# Substitutions in an antibody Fv against a bacterial SgcJ/EcaC family oxidoreductase

Target sequence: MDLDSSIESIVSTIENGWNEKKGEKYAEAFTEDAEFISITGKYLSGKNEITEWHNDIFEGVYSNTMLKVTVERTRQITDEIASVDSHFEFLQKGGTYFAPGWVLSHAVLKNTNEGWKILQLNNTVPYEPSR

Starting Fv: VH: EVQLVESGGGLIQPGGSLRLSCAASGLDFSRYGFSWVRQAPGKGLEWVSVISPSGSTYYADSVKGRFTISRDNSKNTLYLQMNSLRAEDTAVYYCARGEWFRWSWGQGTLVTVSS VL: DIQMTQSPSSLSASVGDRVTITCQASQDIFGVLNWYQQKPGKAPKLLIYDLLYPQTGVPSRFSGSGSGTDFTFTISSLQPEDIATYYCQQLYSDPLTFGQGTRLEIK

A model of the two together, with the target as the first chain:
């Protein structure tokens, strides 16, 4: 599967996992040793921690949201490594807006025997400094 | 400094149409979602509509089917097209920008719907 | 829709008094709640966002607290310039509903 088809599959996987509120389905897009940094600076190491953390947030402020991922940039760096920049938007069920619910997501992908998977994902809330 | 300036309010007869504008400055407009909130004279605040950065929209039931929120990122402008206006739509209309949960507000524009 | 019920609808207090205003949500909103001050003829001004956090420039006498469905806004020592109507707003679920407001006056 080429990089672009793999990116579409990754996006579908994380959207479906989020929308079903299943951390294990969300984490299927990741390698077993993947690293994840949340918007609050929490470090998650490995697929199990990524699964558990997402299951926890699905019980809180994100419990009534849908995820929409829009890919902005892709860059294949080597035959085995790529990066993807995306906007994650958090919407109410039915596709309506949960303000102010978007983050900038930077993912490093690794080409594995099962296709491209997320090796590292860092989420950032865009910041405009006070004047 | 972030500034939001509403315009387009006025007096209109029931059944009429009006288009409100909200001009934004001091921010990267395309990165933010925007809401319209209204306040009838002497009454509380009522959320009306929101548009996300990607263009997803939501409307309060009281205006659904009659009002359309839109944005023009090239002009840094938010719009509210109001059709089939009713007396109960009489209000000051505010635009608001969310930065996470921190809302910034314009000063409002008055819409009066009266015979 | 999540309904936000503020209490009281109005109150009068003396300068220096501790003032409390409550807001009750019809379901858990996980603390996703703002407090606003509005003076006549002016736009709402954000005071407290996301339950606990004062907006830049907001005096320390203003604070928010609560959990689950029950939330409280406090002015620790009322000042003459605090005459206004105060609103809570939930931002957990669309529509992003407001409380009906609390009018605060000086005795």
């Amino acid at each position: 599967m080429d990089l672009d088809s793999s990116i579409e599959s990754i996006v579908s996987t994380i959207e479906n996992g989020w929308n079903e509120k299943k951390g294990e389905k969300y984490a299927e897009a990741f390698t077993e040793d993947a690293e994840f940094i949340s918007i609050t600076g929490k470090y998650l190491s490995g697929k199990n921690e990524i699964t558990e953390w997402h299951n926890d947030i699905f019980e809180g402020v994100y419990s009534n949201t849908m995820l929409k991922v829009t890919v902005e940039r892709t860059r294949q760096i080597t035959d085995e490594i790529a990066s993807v920049d995306s906007h994650f938007e958090f919407l109410q069920k039915g596709g309506t807006y949960f303000a102010p619910g978007w983050v900038l997501s930077h993912a490093v992908l690794k080409n594995t025997n099962e296709g491209w998977k997320i090796l590292q994902l860092n989420n950032t809330v865009p910041y405009e400094p006070s004047r | 400094e972030v500034q939001l300036v509403e315009s387009g309010g006025g007096l209109i007869q029931p059944g009429g149409s009006l288009r409100l504008s909200c001009a934004a400055s001091g921010l990267d407009f395309s990165r933010y979602g925007f809401s319209w909130v209204r306040q009838a004279p002497g009454k509380g605040l009522e959320w009306v509509s929101v548009i996300s950065p990607s263009g997803s929209t939501y409307y309060a039931d009281s205006v659904k089917g009659r009002f359309t929120i839109s944005r023009d990122n090239s002009k840094n402008t938010l719009y509210l097209q109001m059709n089939s206006l009713r007396a109960e739509d009489t209000a000051v209309y505010y635009c608001a920008r969310g930065e996470w949960f921190r809302w910034s507000w314009g000063q409002g524009t008055l819409v009066t719907v009266s015979s | 829709d999540i309904q936000m019920t503020q209490s009281p609808s109005s109150l009068s207090a003396s300068v220096g008094d501790r003032v409390t205003i409550t807001c009750q949500a019809s379901q858990d909103i996980f603390g996703v709640l703002n407090w606003y001050q509005q003076k006549p003829g002016k736009a709402p001004k954000l005071l407290i966002y996301d339950l606990l956090y004062p907006q830049t420039g907001v005096p320390s006498r203003f604070s928010g607290s609560g959990s689950g469905t029950d939330f409280t806004f406090t002015i620790s020592s009322l000042q003459p310039e605090d005459i206004a109507t105060y609103y809570c707003q939930q931002l957990y679920s669309d529509p992003l509903t407001f409380g009906q407001g609390t009018r605060l006056e000086i005795k």

The site on this oxidoreductase combines strand residues, including Lys68, Glu89, Gln92 and Trp102, with loops around Val61, from Gly95 to Gly101 and from Val125 to Glu128. It offers aromatic and aliphatic surfaces alongside charged groups. Every structure and outcome described here is computed, and none is measured.

Binder residues are marked VH or VL, and numbered residues without either mark belong to the target. Numbering is sequential along each chain. Each mutant is built on the current lead, initially the starting Fv, and compared with it. Substitutions come in pairs, so an outcome reflects both.

## Proline in place of VH Gly33, threonine in place of VL Asp94

With VH Pro33 and VL Thr94, the mutant ranks far better than the starting Fv. VH Gly33 only grazes Tyr97, whereas the proline ring rests against Trp102. In CDR-L3, the aspartate lies against Gln92 and hydrogen-bonds to Thr96. The threonine instead packs against Tyr97 and bonds to its backbone through both side chain and main chain.

The pose shifts, bringing VH Val2 and VH Leu27 against Glu128 while VL Tyr92 loses its bond to Ser63. Backbone pairing and added nonpolar contact may both contribute. This mutant becomes the current lead.

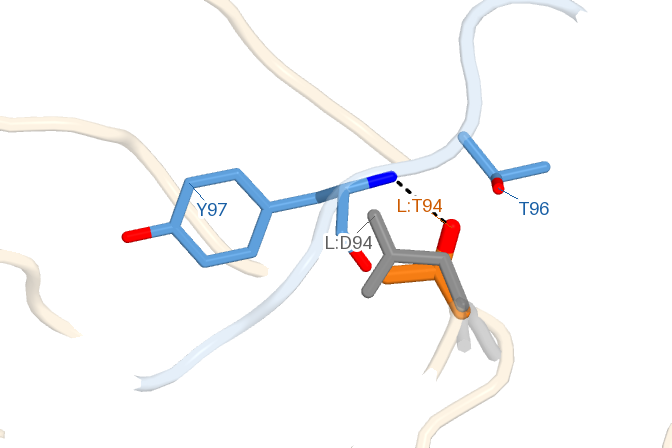
Threonine in place of VL Asp94 near Thr96 and Tyr97, with the old binder overlaid on the new pose, the old side chain in gray, the new in orange and target residues in blue. Only one of the repeated predictions is pictured each time, with dashes for its possible hydrogen bonds; the text counts only contacts that most of the models share.

## Threonine in place of VH Ser54, histidine in place of VH Phe101

The mutant carrying VH Thr54 and VH His101 is predicted to bind worse. In CDR-H2, threonine keeps the serine's side-chain hydrogen bond to Glu89 and touches His87, but the main-chain bond to Glu89 is lost. Histidine meets Pro100 as phenylalanine does. VH Tyr32 and VH Pro33 both leave Trp102, suggesting that the extra methyl or the more polar ring unsettles nearby packing. Neither substitution is kept.

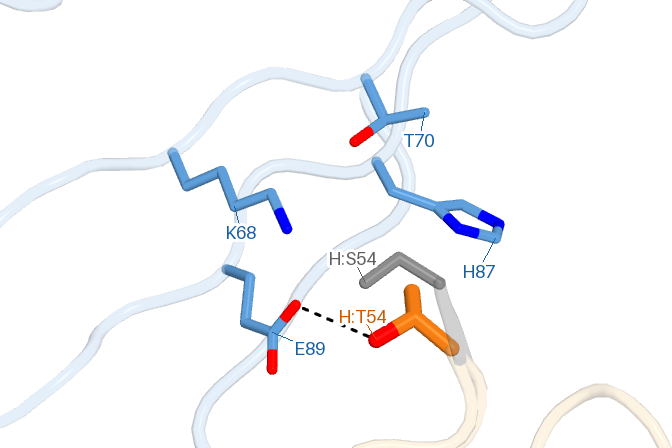
Threonine in place of VH Ser54, with Lys68, Thr70, His87 and Glu89.

## Asparagine in place of VL Tyr92, isoleucine in place of VL Thr94

Combining VL Asn92 with VL Ile94 gives a far poorer predicted binder, with no reliable pose. In the current lead, the tyrosine lies against Val61, Gln92 and Phe98, a surface that asparagine is probably too small to cover. Isoleucine lacks the hydroxyl that bonds to the Tyr97 backbone. Either loss could matter, and the current lead stands.

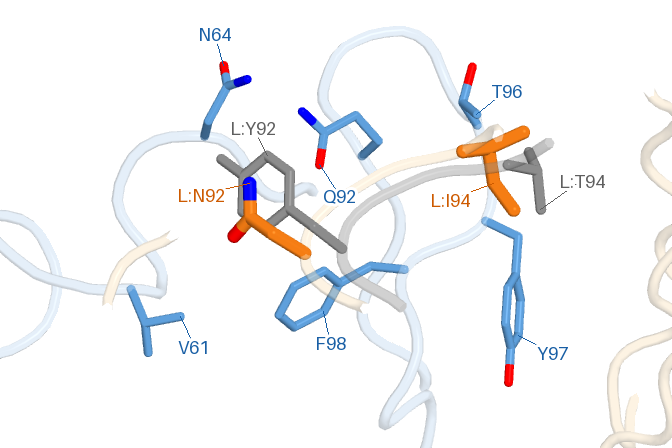
Asparagine in place of VL Tyr92 and isoleucine in place of VL Thr94, with Val61, Gln92, Tyr97 and Phe98.

## Proline in place of VH Ser30, isoleucine in place of VL Thr94

Paired with VH Pro30, VL Ile94 ranks far worse than the current lead. Neither serine nor proline at VH position 30 makes lasting contact with the target. Isoleucine touches Thr96 and Tyr97 but forms neither of the threonine's hydrogen bonds, and the backbone bonds from VL Leu91 to Ala99 and from VL Tyr92 to Gln92 also disappear. A branched shape alone seems insufficient to hold CDR-L3, although proline could have indirect effects. The pair is dropped.

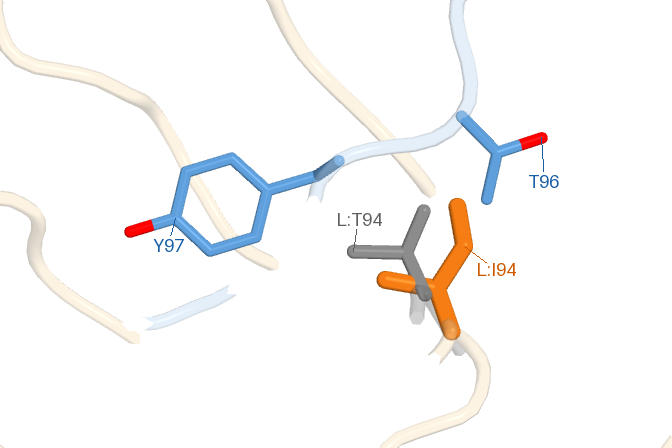
Isoleucine in place of VL Thr94, beside Thr96 and Tyr97.

## Arginine in place of VH Ser54, glycine in place of VH Trp100

VH Arg54 with VH Gly100 is predicted to bind far more weakly. The CDR-H3 tryptophan covers Ile39, Val125 and the stretch from Pro100 to Val103. Glycine, having no side chain, leaves this largely hydrophobic patch almost bare. Arginine exchanges the serine's bonds to Glu89 for one to His87. Both lost packing and lost polar anchoring plausibly count, and the current lead is unchanged.

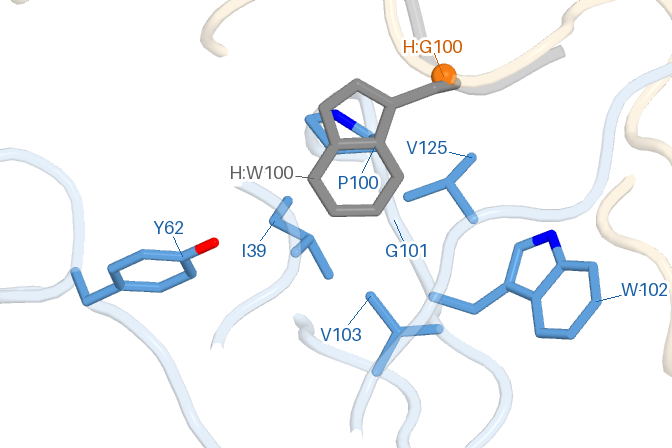
Glycine in place of VH Trp100, with Ile39, Pro100, Trp102, Val103 and Val125.

## Glutamine in place of VH Glu99, phenylalanine in place of VH Trp100

Together, VH Gln99 and VH Phe100 are predicted to be helpful. The glutamate touches Tyr127 and bonds to the Glu128 backbone, while glutamine bonds to the Pro126 backbone. Its amide can donate a hydrogen bond and removes a negative charge near Glu128. Phenylalanine retains Ile39, Pro100 and Val125 but gives up Gly101 through Val103. The smaller ring appears adequate, though its own effect cannot be separated from the glutamine's. Both enter the current lead.

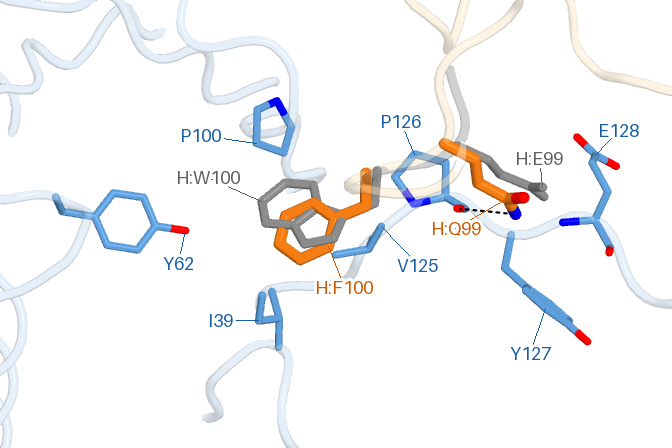
Phenylalanine in place of VH Trp100 and glutamine in place of VH Glu99, with Ile39, Pro100 and Val125 through Glu128.

## Leucine in place of VL Ser93, serine in place of VL Thr94

The mutant with VL Leu93 and VL Ser94 ranks far worse. Leucine lies against Gln92 and cannot replace the side-chain bond from VL Ser93 to Thr96. VL Ser94 still bonds to the Tyr97 backbone, but its main chain switches to Gln92 and it no longer packs on Tyr97. VL Leu91 also loses its pairing with Ala99. A hydroxyl at VL position 94 is therefore not enough in this combination, perhaps because the threonine methyl helps seat the loop. Neither is retained.

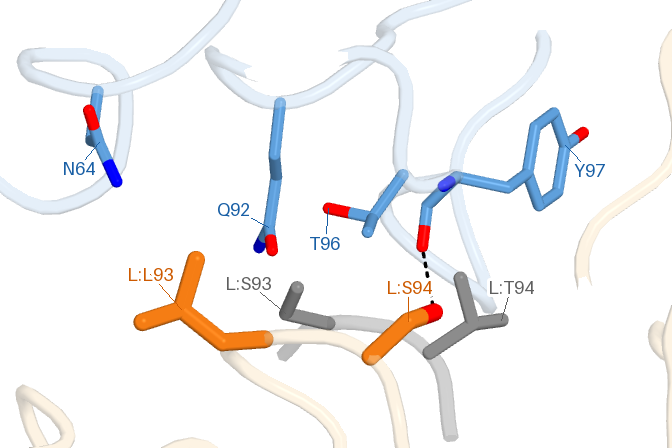
Serine in place of VL Thr94 and leucine in place of VL Ser93, with Asn64, Gln92, Thr96 and Tyr97.

## Phenylalanine in place of VH Tyr58, arginine in place of VL Thr94

Introducing VH Phe58 and VL Arg94 yields a far poorer predicted binder that cannot be placed with confidence. In the current lead, VH Tyr58 rests on Thr96 and Tyr97, beside the threonine's contacts. Phenylalanine preserves the ring, so the long, charged arginine is the likelier disruption, but there is no pose to confirm this. The mutant is set aside.

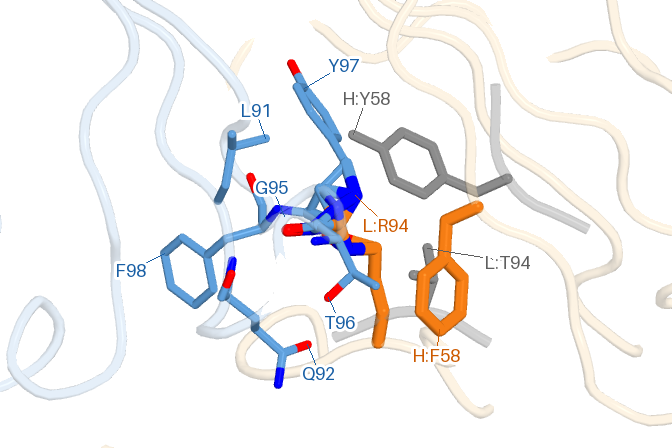
Arginine in place of VL Thr94 and phenylalanine in place of VH Tyr58, with Leu91, Gln92, Thr96 and Tyr97.

## Tyrosine in place of VH Leu27, phenylalanine in place of VH Tyr32

The CDR-H1 pair of VH Tyr27 and VH Phe32 is predicted to be harmful. The new tyrosine keeps the leucine's contact with Glu128, adds a main-chain bond to it and reaches Pro129. VH Phe32 stays on Pro126 and touches Trp102, but loses the packing and hydrogen bond that VH Tyr32 makes with Glu128. The missing hydroxyl may outweigh the added contacts. Both are left out.

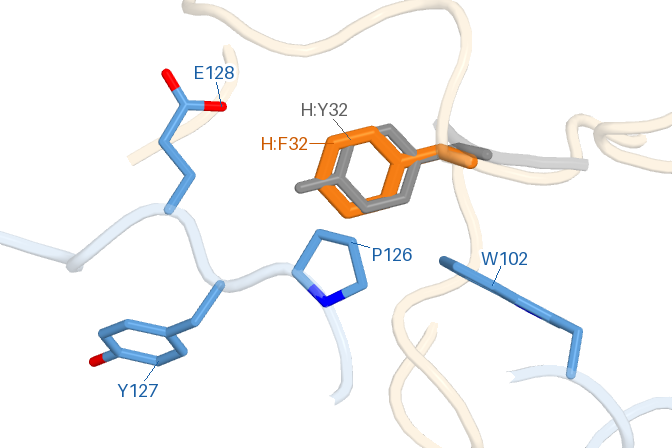
Phenylalanine in place of VH Tyr32, with Trp102, Pro126, Tyr127 and Glu128.

## Arginine in place of VH Ser54, isoleucine in place of VL Val32

With VH Arg54 and VL Ile32, the Fv ranks far worse and has no dependable pose. In the current lead, the serine hydrogen-bonds to both Lys68 and Glu89, and the CDR-L1 valine sits against Phe98 and Pro100. Arginine might complement Glu89, but it brings bulk and a positive charge next to Lys68. Isoleucine could also crowd the valine's spot. The current lead remains.

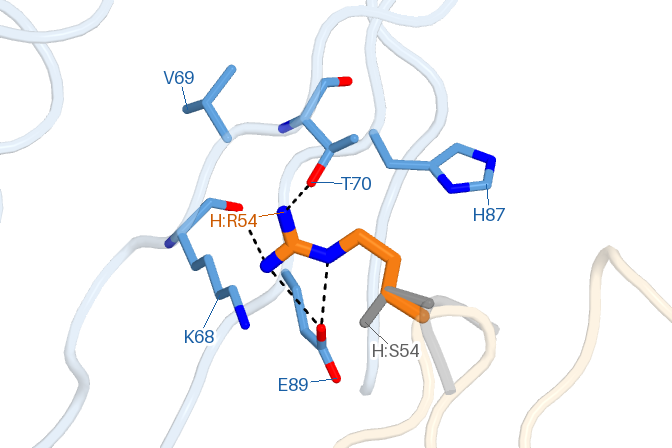
Arginine in place of VH Ser54, with Lys68, Thr70, His87 and Glu89.

## Histidine in place of VH Leu27, tryptophan in place of VL Tyr92

VH His27 and VL Trp92 make a far poorer predicted binder. Histidine touches Glu128 as leucine does. Tryptophan preserves the tyrosine's packing on Val61, Gln92 and Phe98, but only touches Asn64, where the tyrosine forms a hydrogen bond. VH Tyr32 also loses its hold on Glu128, and VL Phe30 leaves Gly60. These losses may contribute, though they do not clearly explain so large a drop. The pair is not adopted.

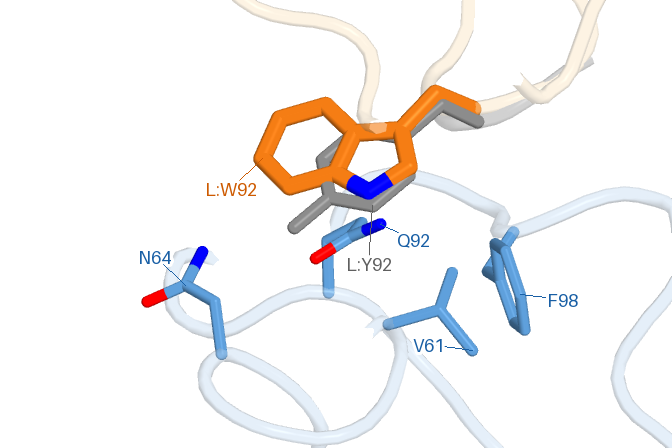
Tryptophan in place of VL Tyr92, with Val61, Asn64, Gln92 and Phe98.

## Methionine in place of VH Phe100, lysine in place of VL Val32

The mutant bearing VH Met100 and VL Lys32 is predicted to bind far more weakly. Methionine keeps Pro100 and Val125 but loses Ile39. Lysine gives up the valine's packing on Phe98 and Pro100 and merely brushes Val61 and Phe98. A flexible chain probably covers the first patch less well than a ring, while a charged one is ill suited to the second. Neither goes forward.

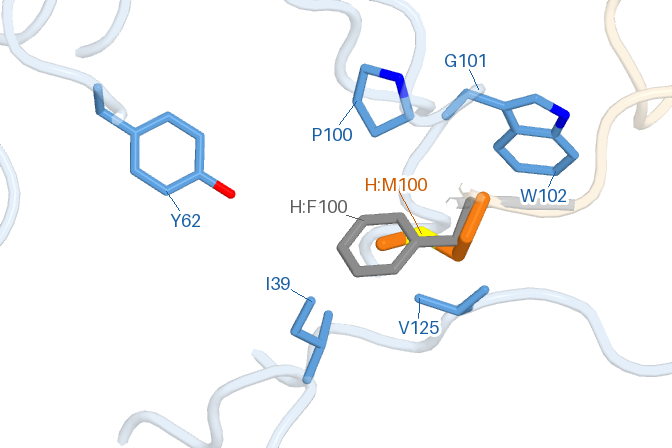
Methionine in place of VH Phe100, with Ile39, Pro100, Trp102 and Val125.

## Tryptophan in place of VH Phe101, glutamine in place of VL Thr94

VH Trp101 combined with VL Gln94 ranks far worse. The larger ring loses the phenylalanine's contact with Pro100 and finds no steady replacement. Glutamine touches Gln92, Tyr97 and Phe98 and still bonds to the Tyr97 backbone, but its main chain now bonds to Gln92, as that of VL Ser94 does. VH Tyr58 also leaves Tyr97. Broader contact apparently fails to compensate for the rearrangement, and the current lead is kept.

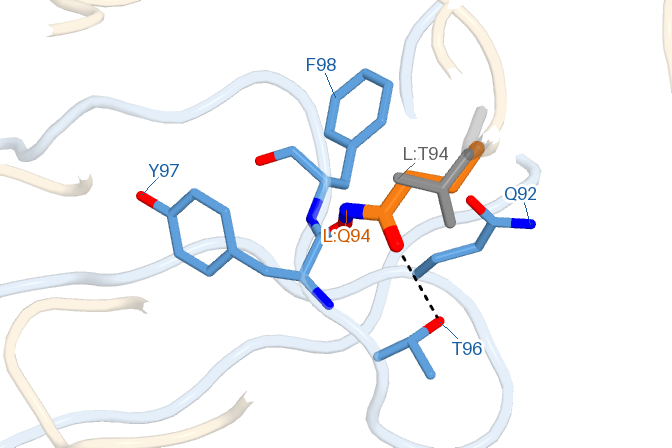
Glutamine in place of VL Thr94, with Gln92, Thr96, Tyr97 and Phe98, and the old binder overlaid on the new pose.

## Aspartate in place of VH Ser56, tryptophan in place of VH Phe100

With VH Asp56 and VH Trp100, the mutant is predicted to bind more tightly. In CDR-H2, aspartate turns the serine's hydrogen bond to Lys68 into a salt bridge, although it also lies near the like charge of Glu89. Tryptophan regains Gly101, Trp102 and Val103, this time with VH Gln99 alongside. Charge pairing and wider coverage could each help. This mutant becomes the current lead.

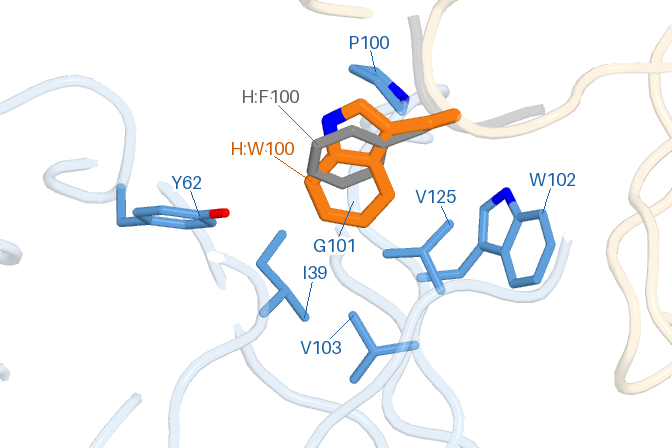
Tryptophan in place of VH Phe100, with Ile39, Pro100 through Val103, and Val125.

## Leucine in place of VH Trp100, aspartate in place of VL Ser93

The combination of VH Leu100 and VL Asp93 is predicted to bind far worse. Leucine reaches only Pro100 and Val125, as methionine does, suggesting that hydrophobicity without a broad ring is insufficient. Aspartate bonds to Asn64 and touches Gln92, abandoning the serine's bond to Thr96. VH Arg31 and VH Tyr32 also slip off Pro126. Both substitutions are discarded.

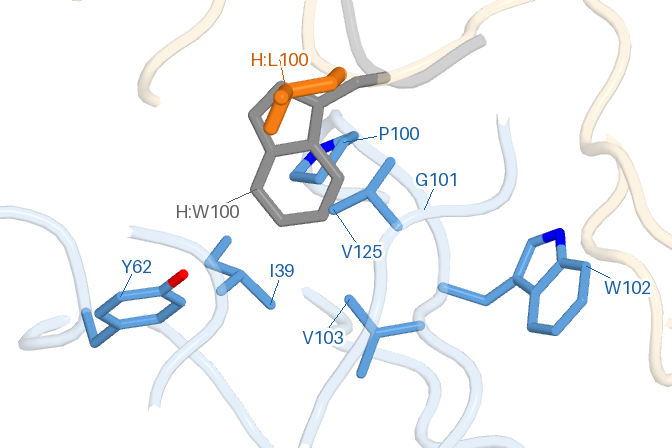
Leucine in place of VH Trp100, with Ile39, Pro100, Trp102, Val103 and Val125.

## Valine in place of VH Arg31, aspartate in place of VL Ser93

Alongside VH Val31, VL Asp93 ranks far worse than the current lead. The CDR-H1 arginine forms a salt bridge with Glu72 and lies along Leu104 and Pro126, whereas the short, neutral valine retains only Pro126. Aspartate keeps the bond to Thr96 here, but VL Tyr92 loses its bond to Asn64. The missing salt bridge is a plausible cause, though both mutants containing VL Asp93 fare badly. The current lead is unaltered.

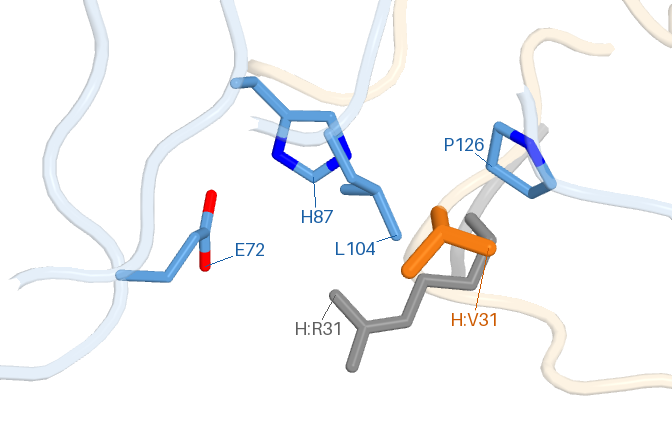
Valine in place of VH Arg31, with Glu72, His87, Leu104 and Pro126.

## Phenylalanine in place of both VH Leu27 and VH Tyr32

The mutant with VH Phe27 and VH Phe32 is a poorer predicted binder. VH Phe27 loses the leucine's contact with Glu128. VH Phe32 remains against Trp102 and Pro126 but again lets go of Glu128, and the main-chain bond from VH Asp28 to that residue disappears too. The recurring loss suggests that the tyrosine hydroxyl helps secure CDR-H1. The pair is not kept.

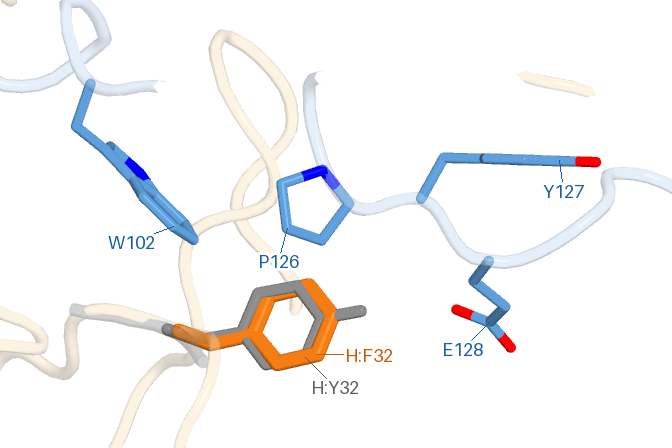
Phenylalanine in place of VH Tyr32, beside Trp102, Pro126, Tyr127 and Glu128.

## The resulting Fv

The best design is the mutant that introduces VH Asp56 and restores VH Trp100. It differs from the starting Fv by VH Pro33, VH Asp56, VH Gln99 and VL Thr94, ranks far better than that Fv and has a confidently predicted interface.

Final sequence: VH: EVQLVESGGGLIQPGGSLRLSCAASGLDFSRYPFSWVRQAPGKGLEWVSVISPSGDTYYADSVKGRFTISRDNSKNTLYLQMNSLRAEDTAVYYCARGQWFRWSWGQGTLVTVSS VL: DIQMTQSPSSLSASVGDRVTITCQASQDIFGVLNWYQQKPGKAPKLLIYDLLYPQTGVPSRFSGSGSGTDFTFTISSLQPEDIATYYCQQLYSTPLTFGQGTRLEIK

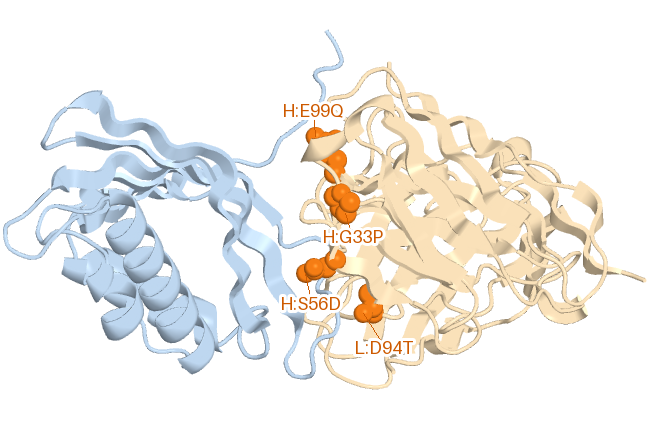
The whole final complex, with the target in pale blue, the binder in pale orange and side chains that differ from the start as orange spheres.

## What the target wants from a binder

Since no substitution is tested alone, these preferences are inferences. The predictions favor a CDR-L3 that pairs with the target backbone at Tyr97 and Ala99. Threonine at VL position 94 offers both a hydroxyl and a compact branched shape, and every mutant replacing it ranks far worse. Beside it, they favor a small, neutral serine at VL 93 and a tyrosine at VL 92 that covers Val61 and Phe98 while bonding to Asn64.

For the hydrophobic surfaces, the predictions favor an aromatic ring at VH 100 over Ile39, Pro100 and Val125, with both tryptophan and phenylalanine appearing in improved mutants. They also favor proline at VH 33 against Trp102, phenylalanine at VH 101 against Pro100 and valine at VL 32 against Phe98 and Pro100.

Among the polar contacts, they favor serine at VH 54 for Lys68 and Glu89, aspartate at VH 56 for Lys68 and arginine at VH 31 for Glu72. Near Pro126 and Glu128, they favor neutral hydrogen-bond donors, namely glutamine at VH 99 and tyrosine at VH 32.

The predictions disfavor glycine or aliphatic side chains at VH 100, added bulk at VH 54 or VL 32, loss of the VH Tyr32 hydroxyl and changes that pull CDR-L3 out of its backbone pairing with the target.